Biochemist: The target is the medium/long-chain acyl-CoA thioesterase YigI from Nocardia.

Target sequence: MTTALDIDTARAVLAAQPFSRLVGAEIAAYDENGITLVIPLRPEHGQQFGYVHGGVLAYAADNALTYAAALVLGPNVLTGGFTITYLRPASGVRLRAEAQCTGATRRQAVCRCEIFAETEDGASVLVAVAQGTTRTVERELSGGTGGGHHDSAHSNRGM

Starting minibinder: SGIFSDRTMARLEARFSDLVDELGEERAEEIMGQFLSENGLSDFQVAYVLVMFKEADAARRAQ

Here is the predicted structure of the unmutated complex.
């Protein structure tokens, strides 16, 4: 059932996420050392004054942290939260988010992410750092009775 | 520890293949994606399951 998450699978998963397609995110590396997520920058990523909107940086952190945790925990994961610290205004031609797991148990992983803005001249500037916790979750399909009393007899009686 | 039990995954995979045969892949993805989301899967989990189902269906069709 559980399949190892190699880079080709991770790229397919990313491409199946509608918001990731809207942002234009791509996976440049995905292996035991973590993930490198890149976002070629477009005007639509900017805020009113031309710098990259903080929401794009938060998206990059959120997604990179989740993919990094999936390397350790497998694909049945949910990120419970993360903290991001914006260090410098971001501009340039591309964002690069690098994330790795820093510690894990069987059921959760703590990951760290650094986000760089790459400029046209090749410089790479650290613009944000984040940390988050991702945990495994278990799902089972609902039967018609799981959420309460059974409908066959109830509203049937719901009077 | 997969997303669902092996039996549930096999049943959903077969249903996805039936939907592809009847309605095409794009519509099958919409229907299955909505179903999985309504059952509480995260965006990451939904994307992962749909990739797995599409790959299995493509492998069957290539035979």
């Amino acid at each position: 059932m559980t399949t190892a998450l190699d880079i080709d699978t991770a790229r397919a998963v990313l491409a199946a996420q509608p918001f990731s397609r809207l942002v234009g995110a791509e996976i440049a590396a995905y292996d035991e050392n973590g993930i490198t997520l890149v976002i070629p920058l477009r005007p639509e990523h900017g805020q009113q004054f031309g710098y990259v909107h903080g929401g794009v940086l938060a998206y990059a952190a959120d997604n990179a942290l989740t993919y990094a945790a999936a390397l350790v925990l497998g694909p049945n994961v949910l990120t419970g939260g993360f903290t991001i610290t914006y260090l410098r205004p971001a501009s340039g031609v591309r964002l690069r988010a690098e994330a790795q797991c820093t510690g894990a148990t069987r059921r959760q992983a703590v990951c760290r992410c650094e986000i760089f803005a790459e400029t046209e001249d090749g410089a790479s500037v650290l613009v944000a750092v984040a940390q988050g916790t991702t945990r495994t979750v278990e799902r089972e399909l609902s039967g018609g009775t799981g959420g309460g009393h059974h409908d066959s007899a109830h509203s049937n009686r719901g009077m | 520890s997969g997303i669902f039990s092996d039996r549930t995954m096999a049943r959903l995979e077969a249903r996805f293949s039936d939907l592809v045969d009847e309605l095409g892949e794009e519509r099958a993805e919409e229907i299955m994606g909505q179903f999985l989301s309504e059952n509480g899967l995260s965006d990451f989990q939904v994307a992962y399951v749909l990739v797995m189902f599409k790959e299995a269906d493509a492998a069957r069709r290539a035979q």

Every structure and binding outcome here is predicted, with nothing measured. What do the swaps L12Q and A47V do?

Structural biologist: Predicted binding is greatly reduced. Originally, the binder's L12 in helix 1 rests against target L141, and its A47 in helix 3 fits against target V13 and A16. The variant cannot be placed reliably. Losing a hydrophobic contact or crowding the alanine's site could each be responsible.

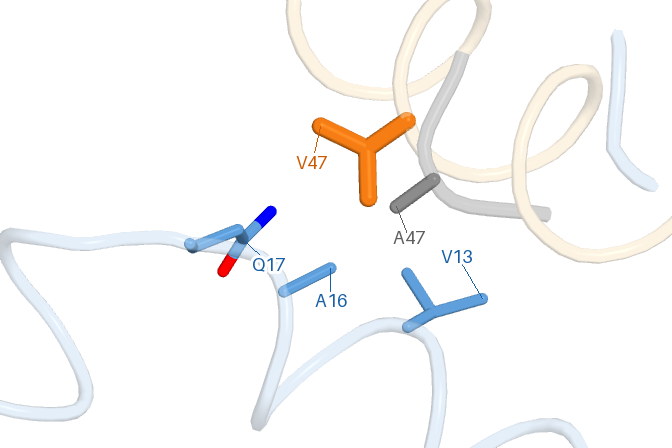
A47V beside target V13, A16 and Q17, with the old side chain gray, the new one orange and target residues blue. Here and below, any dashes link polar atoms that lie close in one sampled model; the text follows the consensus of the predictions, so the two can differ.

Biochemist: What about I3L, D6Y, F44S and A47L?

Structural biologist: This is a far poorer predicted binder, with no dependable placement. F44, in helix 3, normally nestles among target V13, T66, Y67, A70, P75 and V77, a largely hydrophobic pocket that serine could hardly fill. That is a likely cause, but A47 also grows and I3, which touches target N76, changes shape. D6 has no lasting contact to lose.

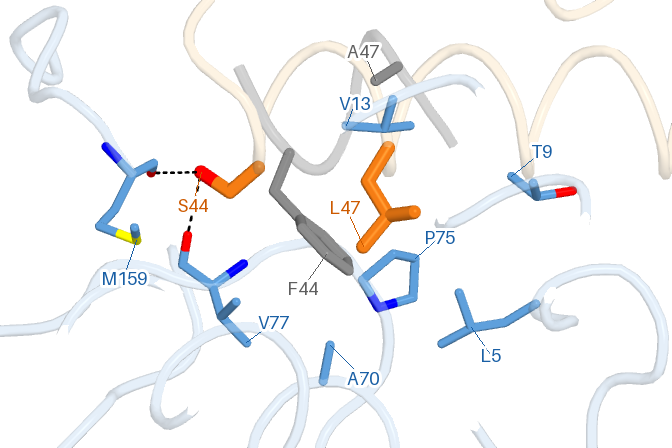
F44S and A47L, with target residues including V13, A70, P75 and V77.

Biochemist: And F35Y, F44Y, Q45V and A47E?

Structural biologist: By the model, that variant is much less likely to bind, and its position is uncertain. It adds hydroxyls to the pocket ring and to F35, which meets target L141 from helix 2. Valine cannot make Q45's hydrogen bond to target N76, and glutamate brings charge to A47's nonpolar site. Any of these could hurt.

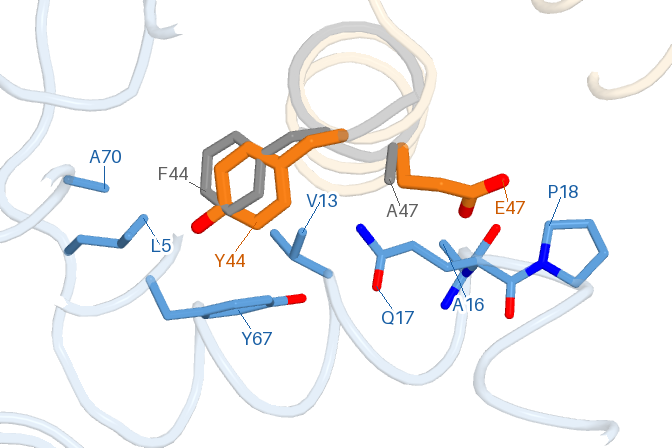
F44Y and A47E laid onto the earlier design's pose, near target V13, A16, Y67 and A70.

Biochemist: How do E13R and G33R fare?

Structural biologist: The modelled interaction gets stronger, and this becomes the working design. Where glycine made no lasting contact, R33 reaches from helix 2 to hydrogen-bond with the backbone of target A16 and lie against P18, despite the target's positive R21 nearby. The binder's D43 also gains a hydrogen bond to target Q17, and its Q45 one to the backbone of target V77. R13 stays off the interface, so R33 seems the likelier contributor.

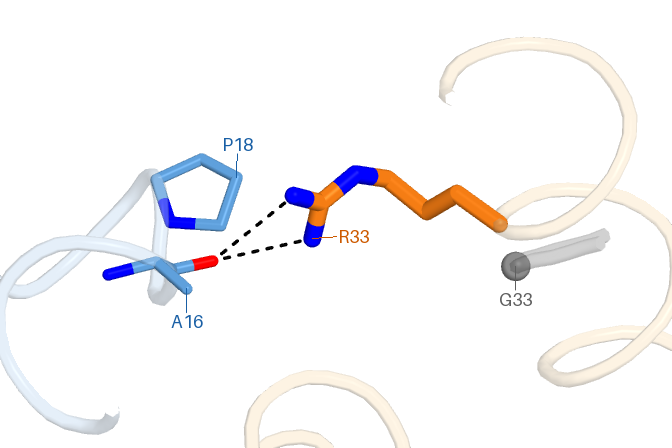
G33R beside target A16 and P18.

Biochemist: What does N39E do alone?

Structural biologist: Predicted binding is essentially unchanged, so N39 stays. At this helix 2 position, glutamate keeps the contact with target L141 and adds hydrogen bonds to S142, while the binder's D43 loses its bond to target Q17. Extra hydrogen bonds may bring little when water competes for the same groups.

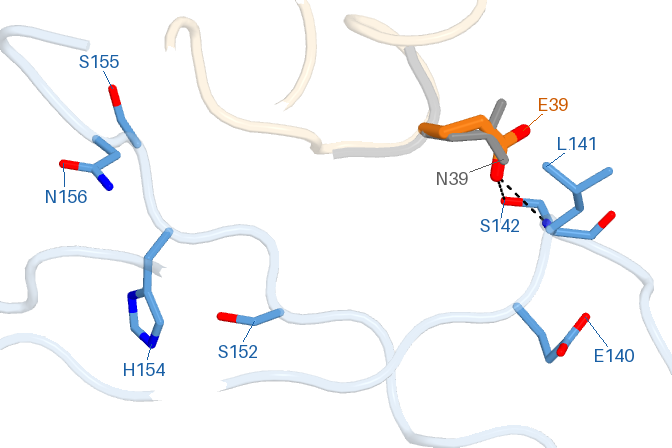
N39E, with target residues including E140, L141 and S142.

Biochemist: Suppose the swaps are D6E and R33G?

Structural biologist: That gives a poorer predicted binder. Glycine surrenders the arginine's hold on target A16 and P18, while position 6 in helix 1 has no stable partner with either acid. The lost arginine is the more plausible cause.

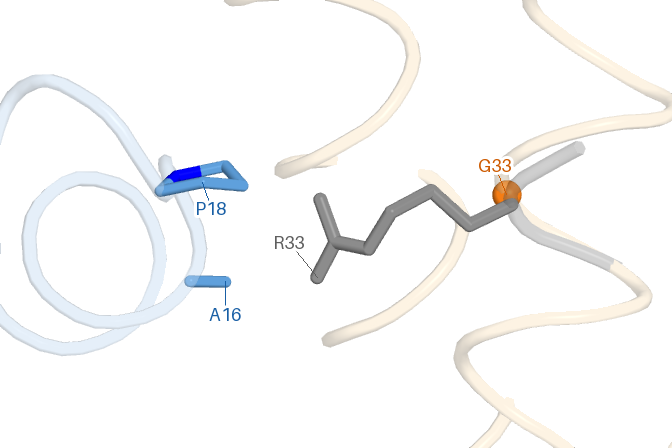
R33G next to target A16 and P18.

Biochemist: What happens with L41F and A47Y?

Structural biologist: Predicted binding falls sharply, and no trustworthy complex emerges. L41 is a loop residue lying against target R139. A47 sits close to the target helix bearing V13 and A16, where I suspect tyrosine is too bulky, although this variant cannot separate the swaps.

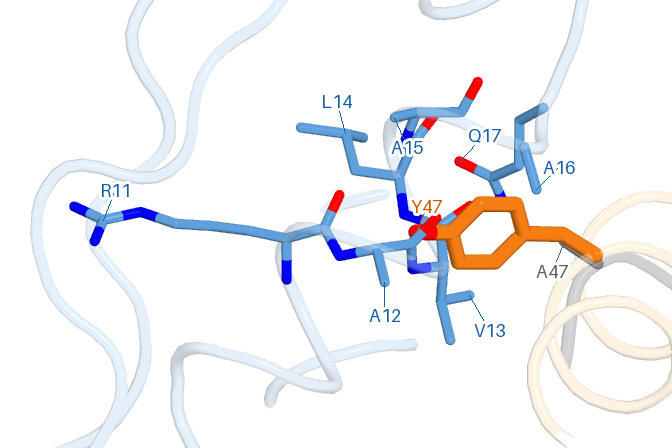
A47Y overlaid on the earlier design's pose, near target A12, V13, A16 and Q17.

Biochemist: How about S5E, R33M, F35Y and S42I?

Structural biologist: The modelled interaction gets much weaker, and the binder shifts. M33 still touches target P18 but loses the bond to A16, and Y35 leaves target L141 for M159. In the binder's loops, I42 leans on target L78, while E5 finds no partner. The new contacts apparently fail to replace the old, but no single swap can be blamed.

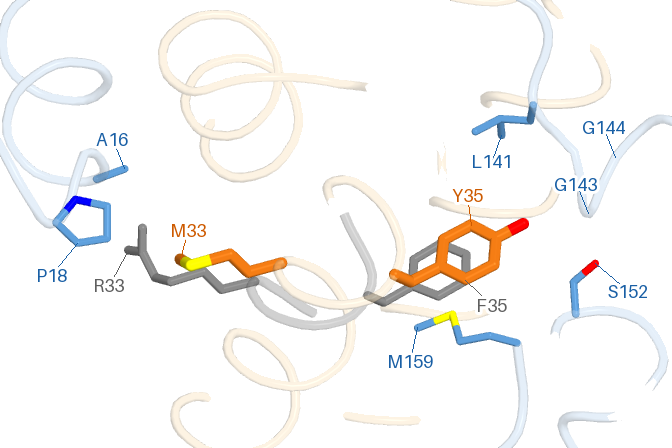
F35Y and R33M, with target residues including A16, P18, L141 and M159.

Biochemist: And R33G combined with N39E?

Structural biologist: It is less likely to bind, by the model. E39 again bonds to target S142, but G33 cannot reach target A16 or P18. Since N39E alone is about neutral, this points to the arginine as a real contributor to the prediction.

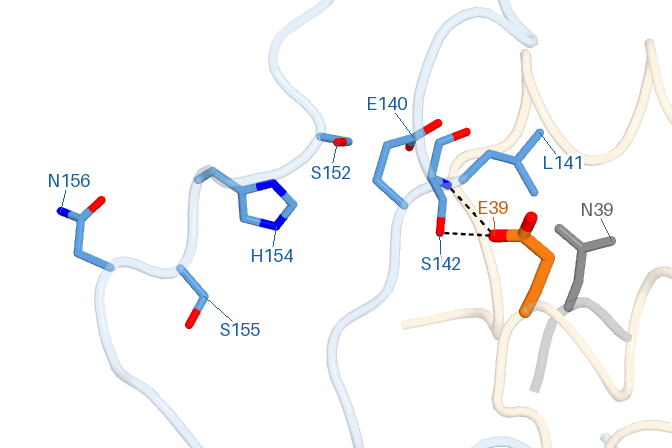
N39E in this variant, near target E140, L141 and S142.

Biochemist: What comes of E55R?

Structural biologist: Predicted binding is improved, and R55 joins the working design. The glutamate in helix 3 had no consistent partner, whereas arginine lies against target T9 and hydrogen-bonds to it. Its length and hydrogen-bond donors probably let the helix extend its grip.

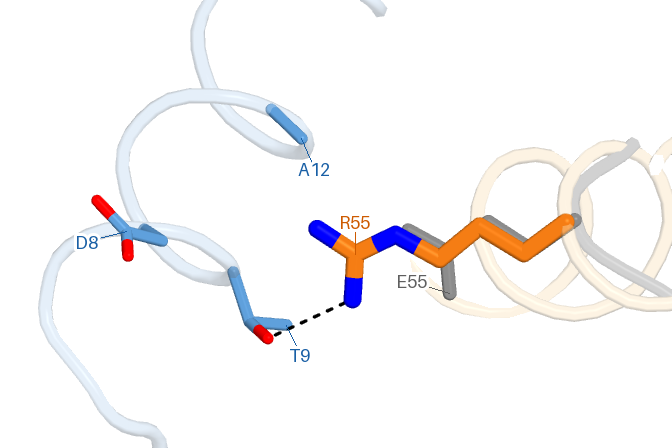
E55R beside target D8, T9 and A12.

Biochemist: What of R11F, L41Q, F44A and Y48V together?

Structural biologist: They make a much poorer predicted binder, with no reliable docking. R11 only grazes target L141, but the other swaps remove substantial packing: L41 against target R139, F44 in its pocket, and Y48 against target L5, V13 and P75. Stripping both rings from helix 3 plausibly hollows out the interface.

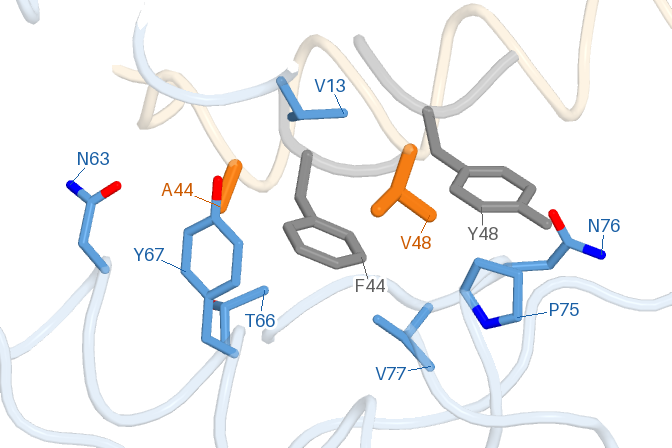
F44A and Y48V, with target residues including V13, T66, Y67 and P75.

Biochemist: Where do S5P, A14R, R33G and Q45E lead?

Structural biologist: To a weaker modelled interaction. E45 in helix 3 forms a salt bridge with target R139 and keeps the bond to V77's backbone, but no longer hydrogen-bonds to N76. R33's contacts vanish, A47 parts from target A16, and binder positions 5 and 14 remain unengaged. Removing R33 could explain the decline, so the salt bridge's own value is unclear.

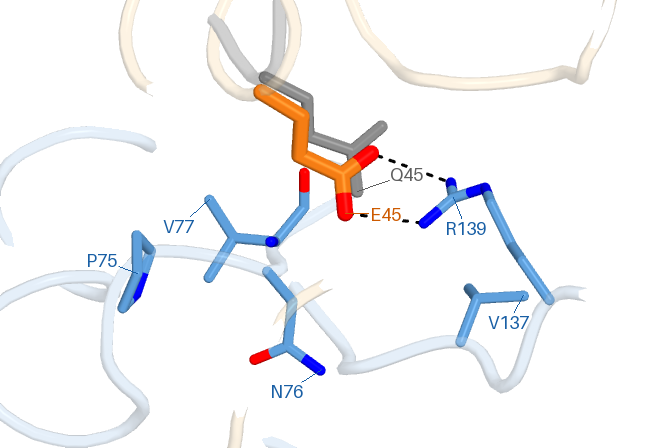
Q45E, with target residues including N76, V77 and R139.

Biochemist: How does the variant with F4I and L41Q do?

Structural biologist: Predicted binding is reduced. The loop residue F4 covers target R139 and L141, whereas isoleucine only brushes R139. Q41 loses the leucine's contact with that same arginine. The binder moves, dropping hydrogen bonds from G2 to target N76 and from Q45 to target R139. This patch seems to prefer large nonpolar side chains.

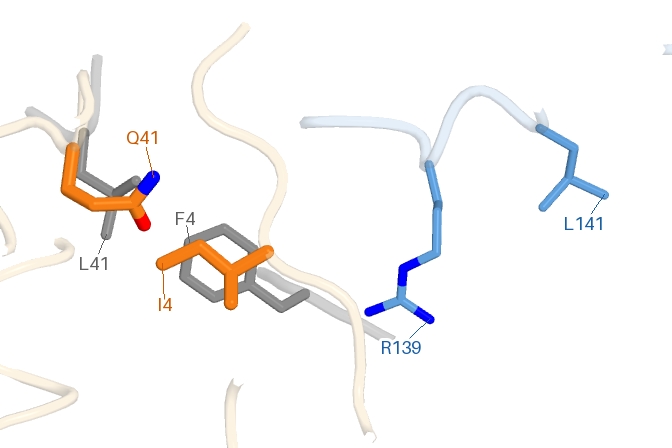
F4I and L41Q beside target R139 and L141.

Biochemist: And D18E, L41F, F53L and K54M?

Structural biologist: This is a better predicted binder, and all four swaps enter the working design. F41 spans target R139 and L141, where leucine met only R139. The binder repositions, losing those same G2 and Q45 hydrogen bonds and F4's contact with target R139. The broader ring is a tempting explanation, but E18, L53 and M54 could act indirectly from off the interface. It also makes A47Y the likelier problem in the earlier pairing with L41F.

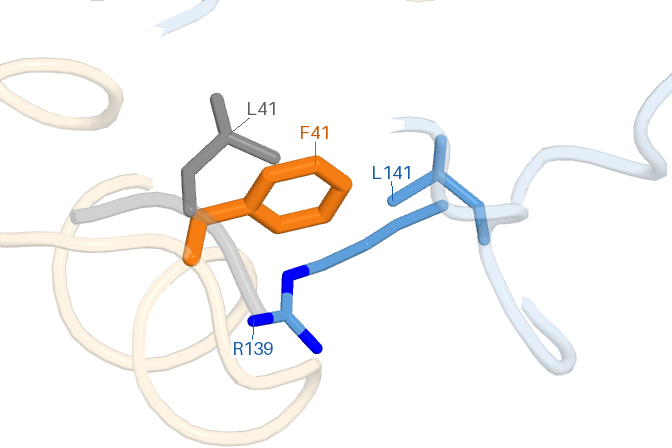
L41F beside target R139 and L141.

Biochemist: What does S42N change?

Structural biologist: The modelled interaction is about as strong as before, so S42 stays. Both loop residues hydrogen-bond to the backbone of target V77, and asparagine's added contact with target L78 brings no evident benefit.

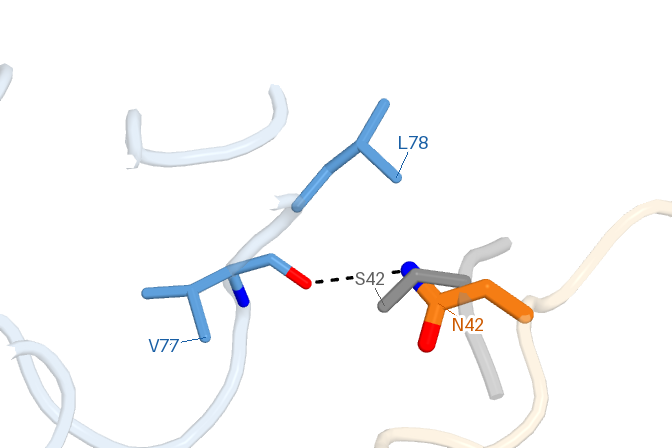
S42N next to target V77 and L78.

Biochemist: What about L12P?

Structural biologist: Binding becomes less likely, by the model. L12 now touches target L141 and T145, and proline holds neither. The binder shifts, and its F4, F35 and N39 all let go of target L141. Proline probably distorts helix 1, which would explain why the damage spreads.

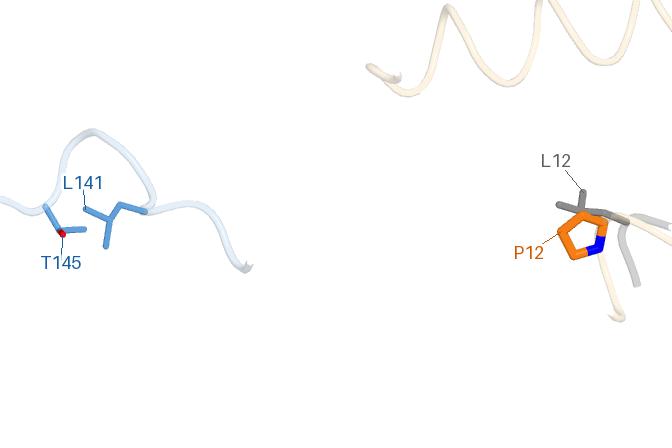
L12P with target L141 and T145.

Biochemist: And R11K, G40A, F41D and D43M?

Structural biologist: Predicted binding is greatly reduced, and the binder sits differently. D41 gains a salt bridge to target R139 and touches V137, but abandons L141. M43 loses the aspartate's hydrogen bond to target Q17, while K11 and A40 give up only glancing contacts. Pairing charges apparently cannot offset the combined losses.

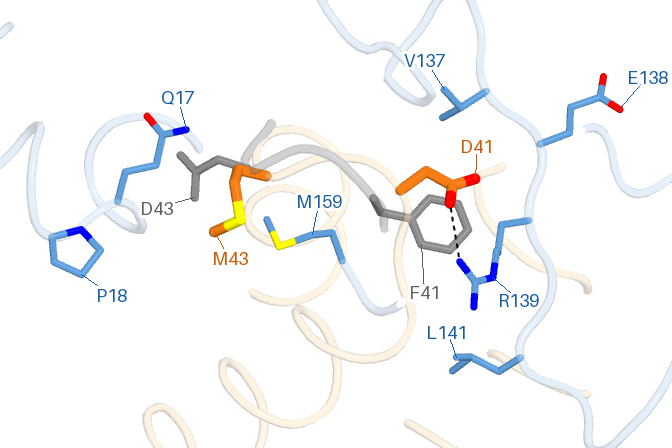
F41D and D43M, with target residues including Q17, V137, R139 and L141.

Biochemist: Which design comes out best overall?

Structural biologist: The one carrying E13R, D18E, G33R, L41F, F53L, K54M and E55R. It is a far better predicted binder than the start, with a confidently modelled interface.

Final sequence: SGIFSDRTMARLRARFSELVDELGEERAEEIMRQFLSENGFSDFQVAYVLVMLMRADAARRAQ

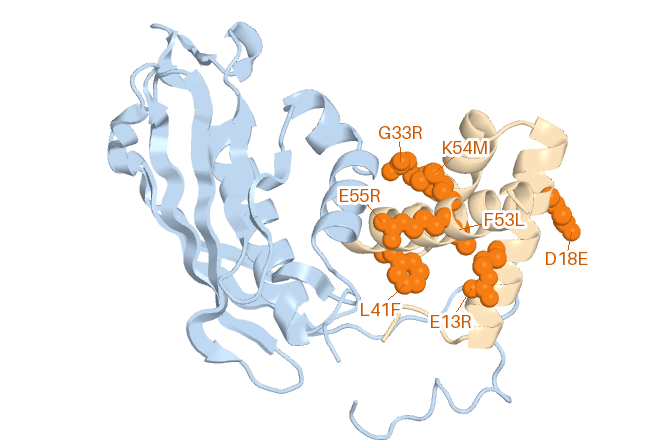
The whole final complex, with the target pale blue, the binder pale orange and side chains that differ from the start as orange spheres.

Biochemist: So what does this target want from a binder?

Structural biologist: The predictions favor a hydrophobic face on helix 3: F44 in the pocket around target V13, Y67 and V77, Y48 against target L5 and P75, a small A47 against target V13 and A16, and V51 beside target A12. They also favor a nonpolar cluster around target L141, including the binder's F4, L12, F35 and F41.

At the edges, they favor arginine at 33 for target A16 and P18, and at 55 for target T9. The binder's S42, D43 and Q45 supply hydrogen bonds to the target's V77 backbone, Q17 and N76, respectively.

They argue against proline at 12, glycine at 33, polar residues at 41, enlarging A47 and replacing F44, though the last three lessons rest on variants with several swaps. An added hydrogen bond or salt bridge does not by itself ensure better predicted binding, especially when packing is lost along with it.